The target is the catalytic domain of a dual specificity phosphatase from Planctomycetia.

Target sequence: MRRLPGCSLWLGHAGDARDVPALRAAGIEAVVELAIDEAPAALPRDLARGRFPLVDGAGNPPWLLRAAVDMVALSLRANVPTLVCCGAGMSRTPAVAGAAIAMVLGCSPDEALAIAVEGGPADVSPNLWRDLSVLLDGGTGDVPDSGLGP

Starting binder: NRLKRRLREEVNILLLRLHLQLSREQKKKFEKVFEEIEEEKGMSKKEKKDFRYEMMAEMAKIISKIIEKEYEKMMKEIDKL

Folding the sequences together gives this model.
Amino acid sequence: MRRLPGCSLWLGHAGDARDVPALRAAGIEAVVELAIDEAPAALPRDLARGRFPLVDGAGNPPWLLRAAVDMVALSLRANVPTLVCCGAGMSRTPAVAGAAIAMVLGCSPDEALAIAVEGGPADVSPNLWRDLSVLLDGGTGDVPDSGLGP
Amino acid sequence: NRLKRRLREEVNILLLRLHLQLSREQKKKFEKVFEEIEEEKGMSKKEKKDFRYEMMAEMAKIISKIIEKEYEKMMKEIDKL
């Protein structure tokens, strides 16, 4: 897992949520689990947690996407050290983190995603990102090659 | 205490916003130069995209180091209060 520069948000994969000693060493106080395809991690009782079982692609219910983004946005505003994770940490994780940054800053979704993917591996599903962009009222018919690819 | 927590919250948002602003300024300052290089080299659409990605990634590393340094500094100062 990696911390985004200059903020309290950590991005990772499902394995990071299972590594309780690493969560403790990083001072993590909350874990946001995004992968429908991963079993819930066994977390200590004193960690706050939210599980928002997203598919990596289109078709997630808007209320579920919004709930995930709202919890991450709340953690950003409150300076709560928070791990956001999915299966591999490459799509749902940076997408929800980027959407939360856009909501907090009031900037374009693509600008916020650029911050969220900085310095780490990313392969964000274009259909997932389109759905999140629509939720933020930044909607776009443009899905691939938004400037975030290799 | 409550005041330290409030200050940490404000610093977190401030540095995230500063990160965004630095990224915007970098993009603006170098956009015309990148276009000139791309045209001079006769780059394809894919080559332009790869070039922009590589250059933006290197500049982003510089911005990230500055932001992280100021974050650590500010959090240490708040801890002293």

Every structure and binding outcome here is a computed prediction, not a laboratory measurement.

What does I13W+E68V+Y71L do to the starting binder, our first baseline? Its Ile13 rests against target Arg77. Its Glu68 forms a salt bridge with target Arg3 and a hydrogen bond to the Gly6 backbone, while its Tyr71 covers target Arg3, Gly6 and Cys7.

Result: The candidate is a far poorer predicted binder. It cannot be placed reliably on the target, so no contacts reveal which substitution is responsible.

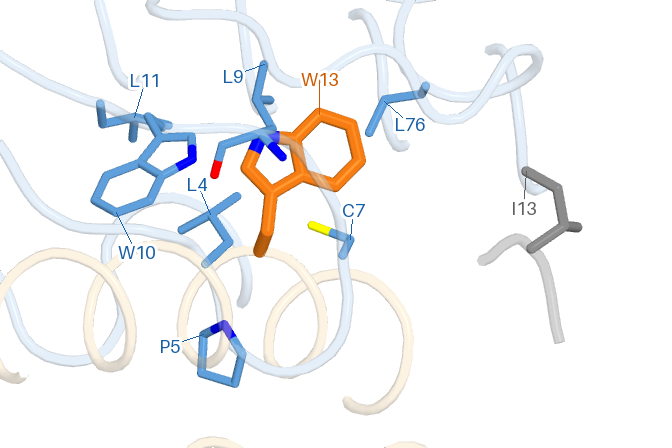
I13W overlaid on the baseline pose near target Pro5, Cys7 and Leu76, with the old side chain gray, the new one orange and target residues blue. These views use one predicted model apiece and draw its polar contacts as dashes; only those that persist from model to model count as bonds in the text.

How does R8K+N12R fare? Binder Arg8 touches target Asn79. Binder Asn12 sits against target Cys7 and Asn79 and hydrogen-bonds to the backbones of Ser8 and Leu76.

Result: A large predicted loss, with no dependable binding geometry. A long arginine may not fit these surroundings as asparagine does, though its effect is not isolated.

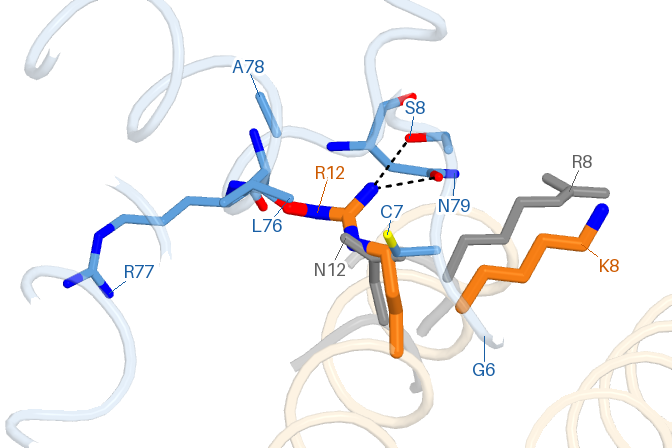
R8K+N12R with target Cys7, Ser8, Leu76 and Asn79.

What about I13Y+R24H? On the binder's first helix, Ile13 meets target Arg77, and Arg24 forms a salt bridge with target Glu111.

Result: This pair is predicted to be very harmful, and the binder's placement becomes uncertain. Histidine, shorter and mostly uncharged, probably replaces the salt bridge poorly, and tyrosine's bulk may add to the cost.

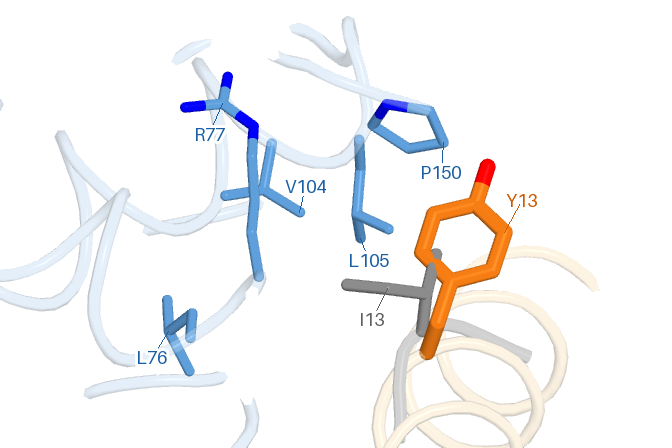
I13Y with target Leu76, Arg77, Val104 and Leu105.

What follows from two hydrophobic substitutions, R24V+S64L? Binder Arg24 pairs with target Glu111, while binder Ser64 touches target Pro5 and hydrogen-bonds to Glu118.

Result: The candidate is expected to be a much weaker binder. No trustworthy arrangement emerges, perhaps because neither new side chain can make a polar bond to a target glutamate.

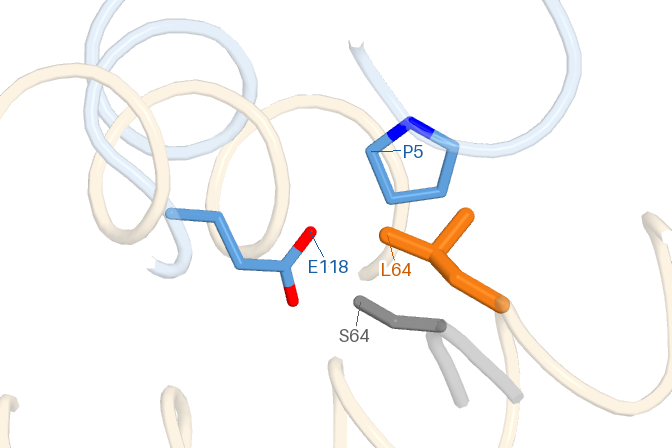
S64L overlaid on the baseline pose, with target Pro5 and Glu118.

What happens with the aromatic pair R24W+M75F? It replaces the binder's Arg24, partner of target Glu111, and its Met75, which only grazes target Asn79.

Result: The pair is predicted to destabilize the complex greatly, leaving its geometry unresolved. Removal of Arg24 is shared with the previous two candidates, which suggests that its salt bridge matters.

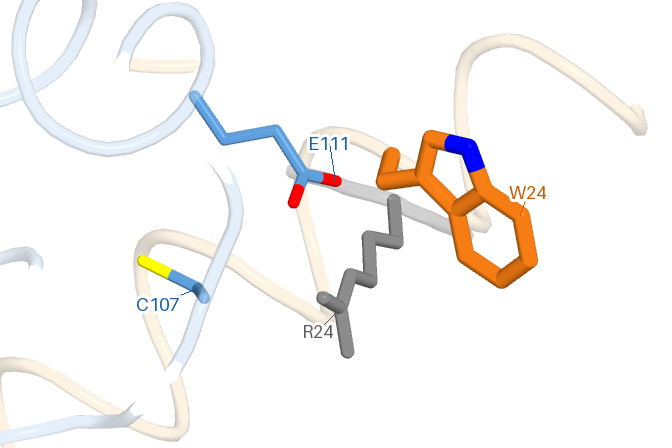
R24W overlaid on the baseline pose, with target Cys107 and Glu111.

How does A60G+E68K, which includes a charge reversal, compare? Binder Ala60 brushes target Glu118, and binder Glu68 bonds to target Arg3 and the Gly6 backbone.

Result: The substitutions are predicted to be harmless but bring no gain, so the baseline stays. Lys68 lies against target Pro5, and binder Leu15 picks up target Gly6. These contacts may offset the lost bonds, or those bonds may contribute little.

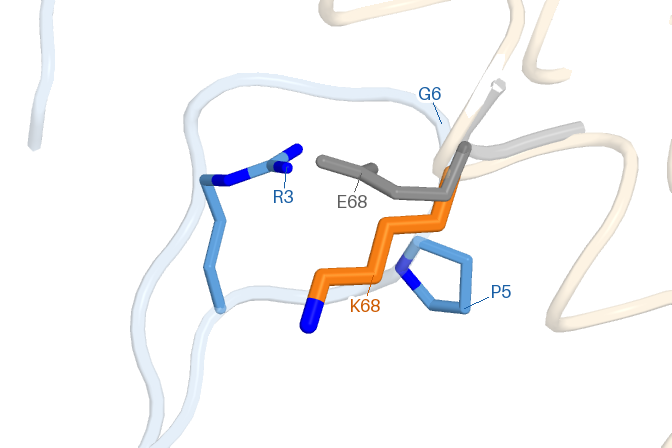
E68K with target Arg3, Pro5 and Gly6.

What comes of E9Q+F30N? Binder Glu9 leans on target Ala78, whereas binder Phe30 has no lasting contact with the target.

Result: This is a better predicted binder and becomes the baseline. Gln9 still meets Ala78, and Asn30 stays off the interface. Binder Arg8 gains a backbone hydrogen bond with target Asn79, binder Leu15 reaches target Gly6, and binder Glu72 loses its salt bridge to target Arg3. A neutral amide may sit more comfortably beside Ala78, but an indirect effect of Asn30 is also possible.

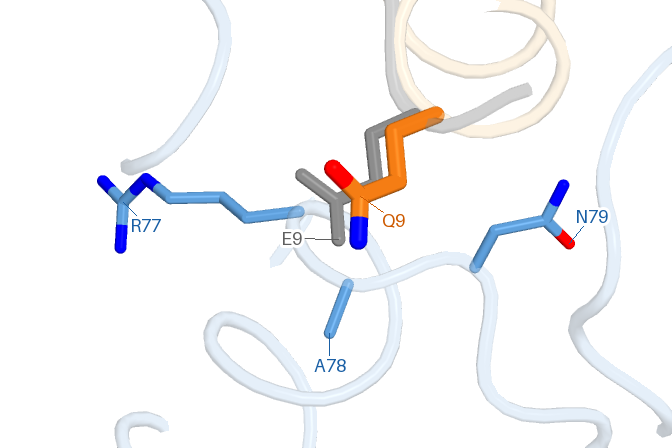
E9Q with target Arg77, Ala78 and Asn79.

Where does L16S+I67R+Y71H lead? Binder Leu16 lies against target Cys7 and Leu105, binder Ile67 against target Pro5, and binder Tyr71 against target Arg3, Gly6 and Cys7.

Result: A predicted loss, with the binder seated differently. Its Arg67 forms a salt bridge with target Glu118, its Ser16 skims target Ala114, and its His71 finds no steady partner. The new charge pair apparently cannot repay the lost nonpolar packing.

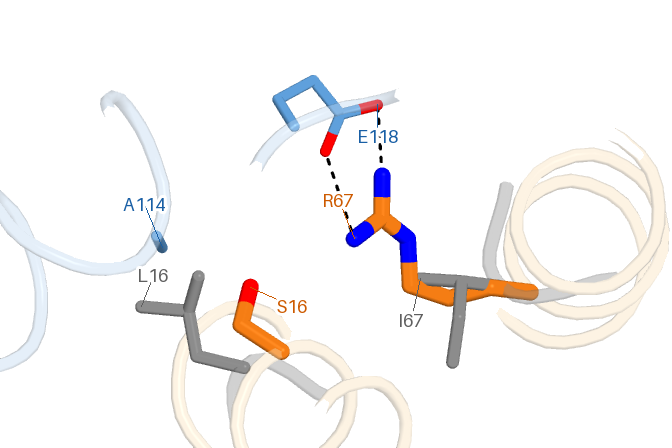
L16S+I67R with target Ala114 and Glu118, the old binder overlaid on the new pose.

What would you expect of I13T+H19N? Binder Ile13 now lightly touches target Leu76, Arg77, Val104 and Leu105. Binder His19 contacts target Ile115 and hydrogen-bonds to Glu118.

Result: The candidate is a much poorer predicted binder. Thr13 loses touch with the target, and Asn19 keeps only Ile115. The binder also loses the hydrogen bonds from its Arg8 to target Asn79 and its Ser64 to Glu118, along with its Tyr71 contact on target Cys7. Depriving Glu118 of both hydrogen bonds plausibly explains part of the loss.

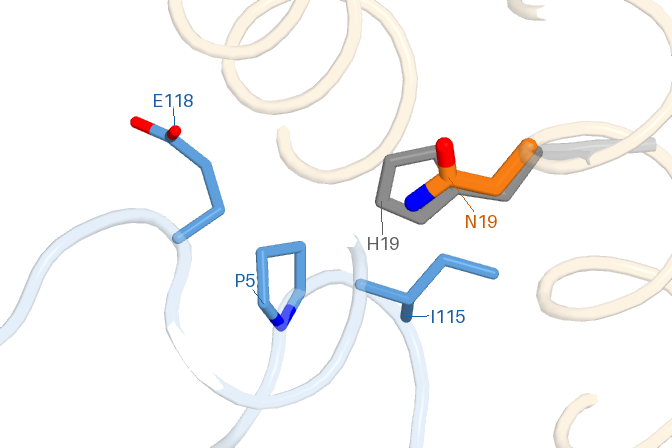
H19N with target Pro5, Ile115 and Glu118.

And N12Q+H19R+Y71E? Binder Asn12 hydrogen-bonds to target Ser8 and Leu76, and binder His19 to target Glu118. Binder Tyr71 covers the target loop carrying Arg3, Gly6 and Cys7.

Result: Together these are predicted to be very harmful. Arg19 and Glu71 form salt bridges with target Glu118 and Arg3 respectively, and binder Gln9 reaches target Asn79. However, Gln12 holds Ser8 without Leu76, and binder Arg8, Ser64 and Glu68 lose their respective links to target Asn79, Pro5 and Arg3. The new bridges seem to come at the expense of existing contacts.

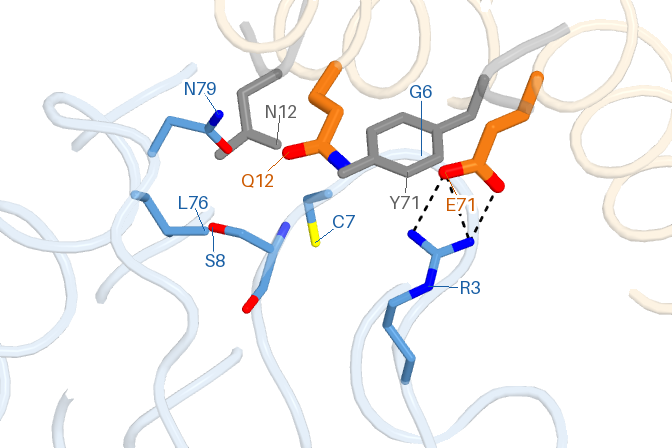
N12Q+Y71E with target Arg3, Cys7, Ser8 and Leu76.

How does N12R+Y71N turn out? Both binder positions meet target Cys7, with Asn12 also engaging target Ser8, Leu76 and Asn79, and Tyr71 also covering target Arg3 and Gly6.

Result: The pair is predicted to stabilize the complex and is carried forward. Despite the nearby positive charge of target Arg3, Arg12 lies along Gly6, Cys7 and Asn79, hydrogen-bonding to Asn79 and the Gly6 backbone. Asn71 touches Gly6. Binder Gln9 adds a hydrogen bond to the target's Ala78 backbone, and binder Leu20 and Glu68 reach target Ile115 and Pro5 respectively, while binder Arg8 and Ser64 lose their hydrogen bonds.

N12R earlier accompanied a large predicted loss with Tyr71 present. The smaller Asn71 may make room for arginine, although those two candidates also differ at positions 8, 9 and 30.

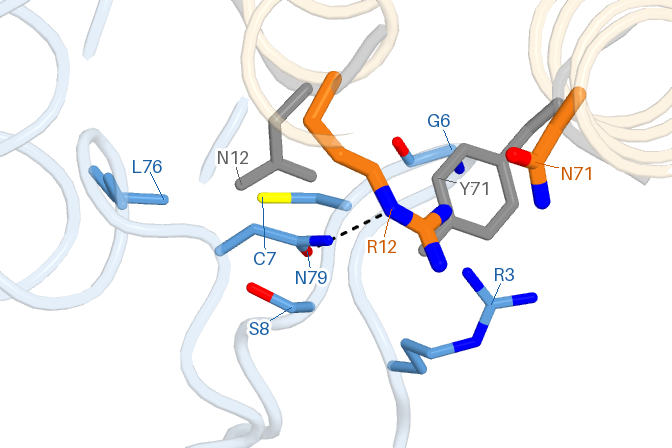
N12R+Y71N with target Arg3, Gly6, Cys7 and Asn79.

What do three lysines, R8K+R17K+S64K, do? Binder Arg8 now just brushes target Asn79. Binder Arg17 rests on target Leu105 and hydrogen-bonds to its backbone, and binder Ser64 touches target Pro5.

Result: Predicted binding is essentially unchanged, and the baseline is kept. Lys8 and Lys64 preserve the old contacts, while Lys17 only grazes Leu105, suggesting that the backbone bond is dispensable.

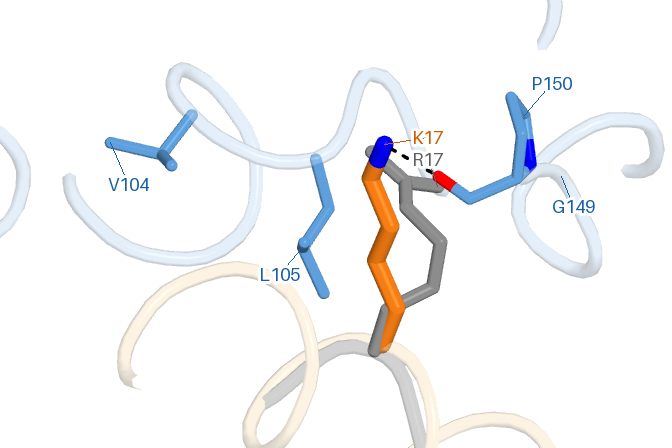
R17K with target Val104 and Leu105.

What is the effect of R12L+L15A? Binder Arg12 hydrogen-bonds to target Gly6 and Asn79, and binder Leu15 also presses against Gly6.

Result: The candidate is expected to be a far weaker binder and has no well-defined placement. Leucine cannot supply arginine's hydrogen bonds and alanine offers less surface, so either could loosen the hold on this loop.

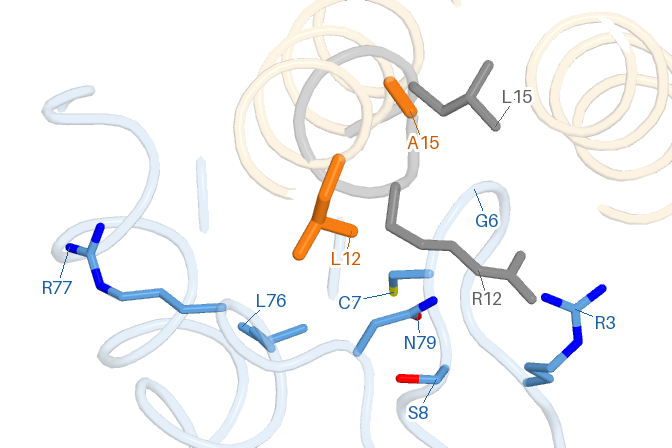
R12L+L15A with target Gly6, Cys7 and Asn79.

What if two side chains shorten, as in L20V+E68S? Binder Leu20 nestles among target Leu105, Cys107, Glu111 and Ile115. Binder Glu68 engages target Arg3, Pro5 and Gly6.

Result: A large predicted loss follows, without a reliable model of the complex. Since an earlier baseline tolerated lysine at 68, valine's shorter reach is the likelier cause, though serine is not cleared.

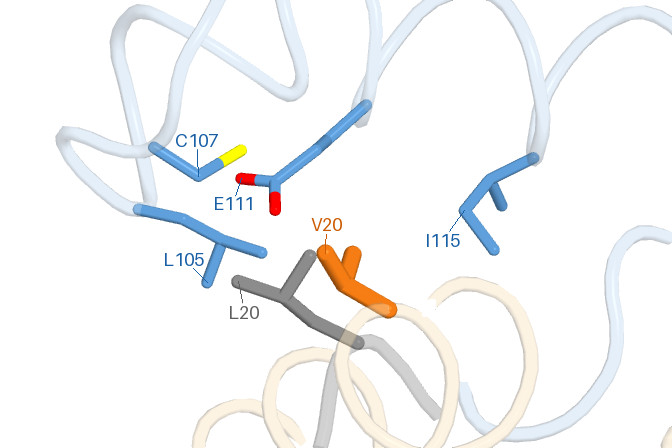
L20V with target Leu105, Cys107, Glu111 and Ile115.

How does the binder respond to R12F+L16I+I67L? Its Arg12 spans target Gly6, Cys7 and Asn79, its Leu16 now sits on target Ile101 and Leu105, and its Ile67 meets target Pro5.

Result: These substitutions are predicted to destabilize the complex severely. The binder moves to another surface, with Phe12 on target Met71, Leu74 and Ser75, Ile16 on target Phe52, Asp70 and Met71, and Leu67 unengaged. The move suggests that the new side chains fit the original site poorly.

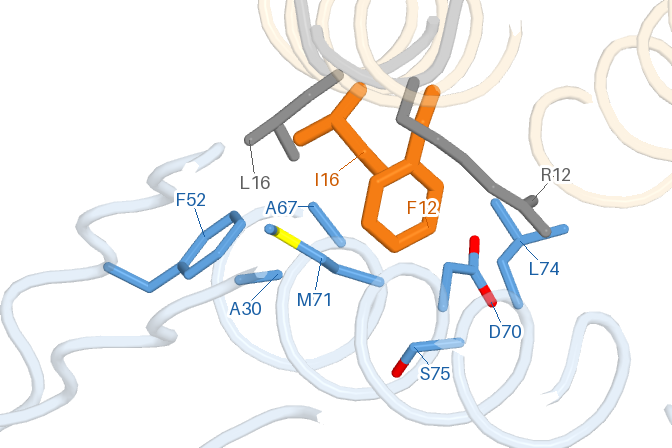
R12F+L16I with target Phe52, Asp70, Met71, Leu74 and Ser75, the old binder overlaid on the new pose.

What about R17K+I62E+S64K? Binder Arg17 bonds to the backbone of target Leu105, binder Ile62 has no steady target partner, and binder Ser64 touches target Pro5.

Result: A predicted gain makes this the new baseline. Lys17 rests on Leu105 without the hydrogen bond, Lys64 stays on Pro5, and Glu62 remains off the interface, so the contacts do not explain the gain. Both lysines appeared in the neutral candidate with R8K, which points to adding Glu62 or keeping Arg8. Glutamate might help by balancing charge on this lysine-rich binder.

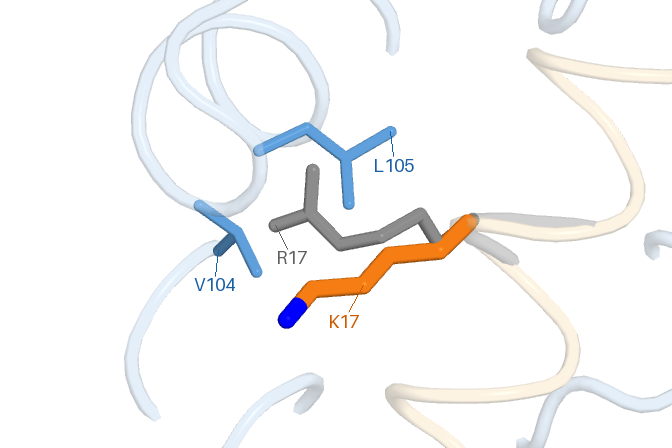
R17K beside target Val104 and Leu105.

How does L16I+R24V+K64R compare? Binder Leu16 contacts target Ile101 and Leu105, binder Arg24 pairs with target Glu111, and binder Lys64 lies on target Pro5.

Result: It is a far poorer predicted binder, with no settled position on the target. Losing the Arg24 salt bridge is again a plausible cause, and isoleucine's branching near the backbone may also suit position 16 badly.

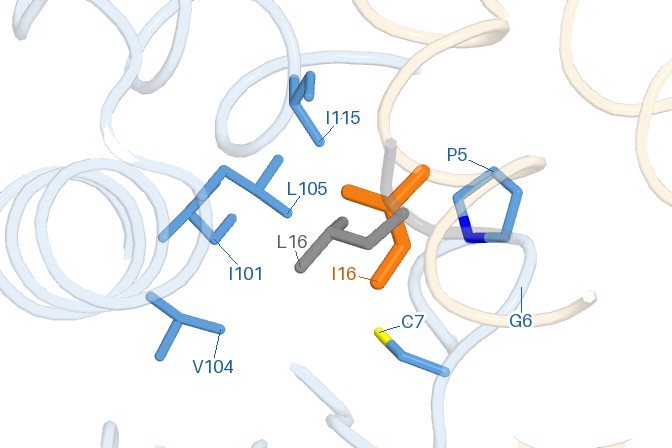
L16I with target Ile101, Val104 and Leu105.

What does R12L+L20A+N71F bring? Binder Arg12 and Asn71 both meet target Gly6, while binder Leu20 occupies the patch around target Leu105 and Ile115.

Result: The combination is predicted to be highly harmful, and no credible arrangement is found. It probably weakens two regions at once, removing arginine's hydrogen bonds and leucine's packing. Phenylalanine's part is unknown.

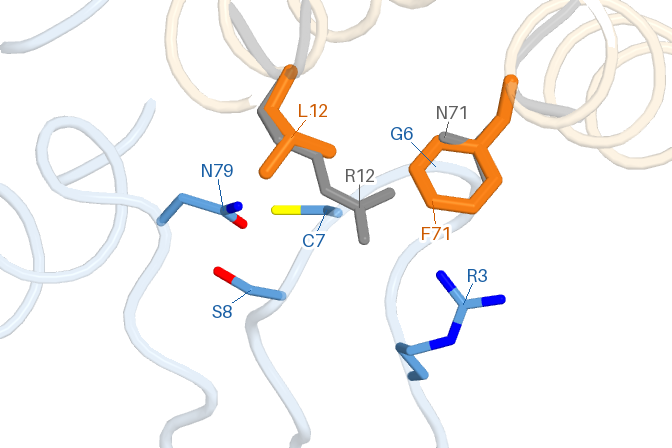
R12L+N71F overlaid on the baseline pose, with target Arg3, Gly6, Cys7 and Asn79.

What happens with L20F+E68T? Binder Leu20 touches target Leu105, Cys107, Glu111 and Ile115, and binder Glu68 touches target Pro5 and bonds to Arg3 and Gly6.

Result: The candidate is expected to be a much weaker binder, and its placement is uncertain. Smaller and larger residues at 20 both accompany losses, hinting at a space sized for leucine, though other substitutions are present each time.

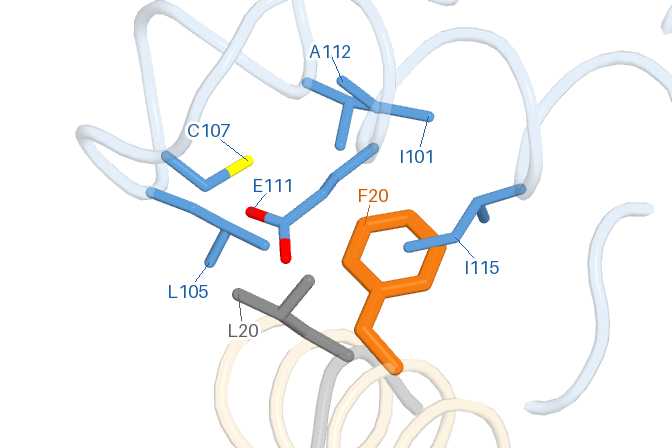
L20F overlaid on the baseline pose, with target Leu105, Cys107, Glu111 and Ile115.

The best design carries E9Q+N12R+R17K+F30N+I62E+S64K+Y71N and is a far better predicted binder than the start.

Final binder: NRLKRRLRQEVRILLLKLHLQLSREQKKKNEKVFEEIEEEKGMSKKEKKDFRYEMMAEMAKEIKKIIEKENEKMMKEIDKL

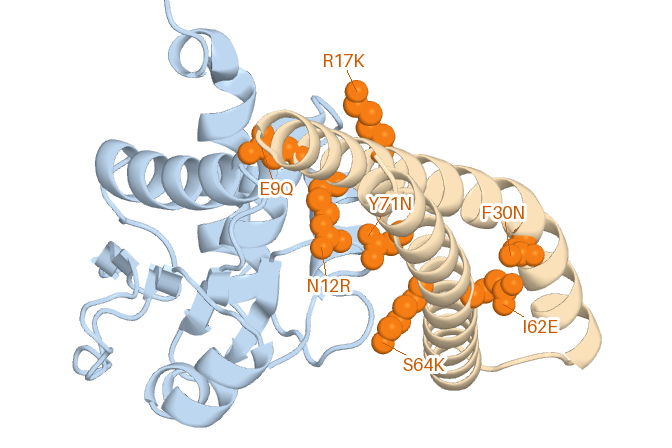
The whole final complex, with the target pale blue, the binder pale orange and side chains that differ from the start as orange spheres.

What, then, does this target want from a binder? The predictions favor a first helix with leucines at 16 and 20, covering the nonpolar patch of target Ile101, Leu105 and Ile115. Beside them, they favor partners for two target glutamates: binder His19 hydrogen-bonding to Glu118, and binder Arg24 pairing with Glu111.

Around target Gly6, Ala78 and Asn79, they favor a binder with neutral Gln9, nonpolar Leu15 and a long hydrogen-bond donor, Arg12, accompanied by the small Asn71. On the second helix, binder Lys64, Ile67 and Glu68 lie against target Pro5. Binder positions 17, 64 and 68 appear more forgiving, since each accepts lysine in at least one combination.

The predictions argue against reshaping the leucines at 16 and 20, replacing His19 or Arg24, or making position 12 hydrophobic. Nor do they reward new salt bridges that displace existing contacts. Because every candidate combines substitutions, these preferences are inferences from recurring patterns, and each may depend on its neighbors.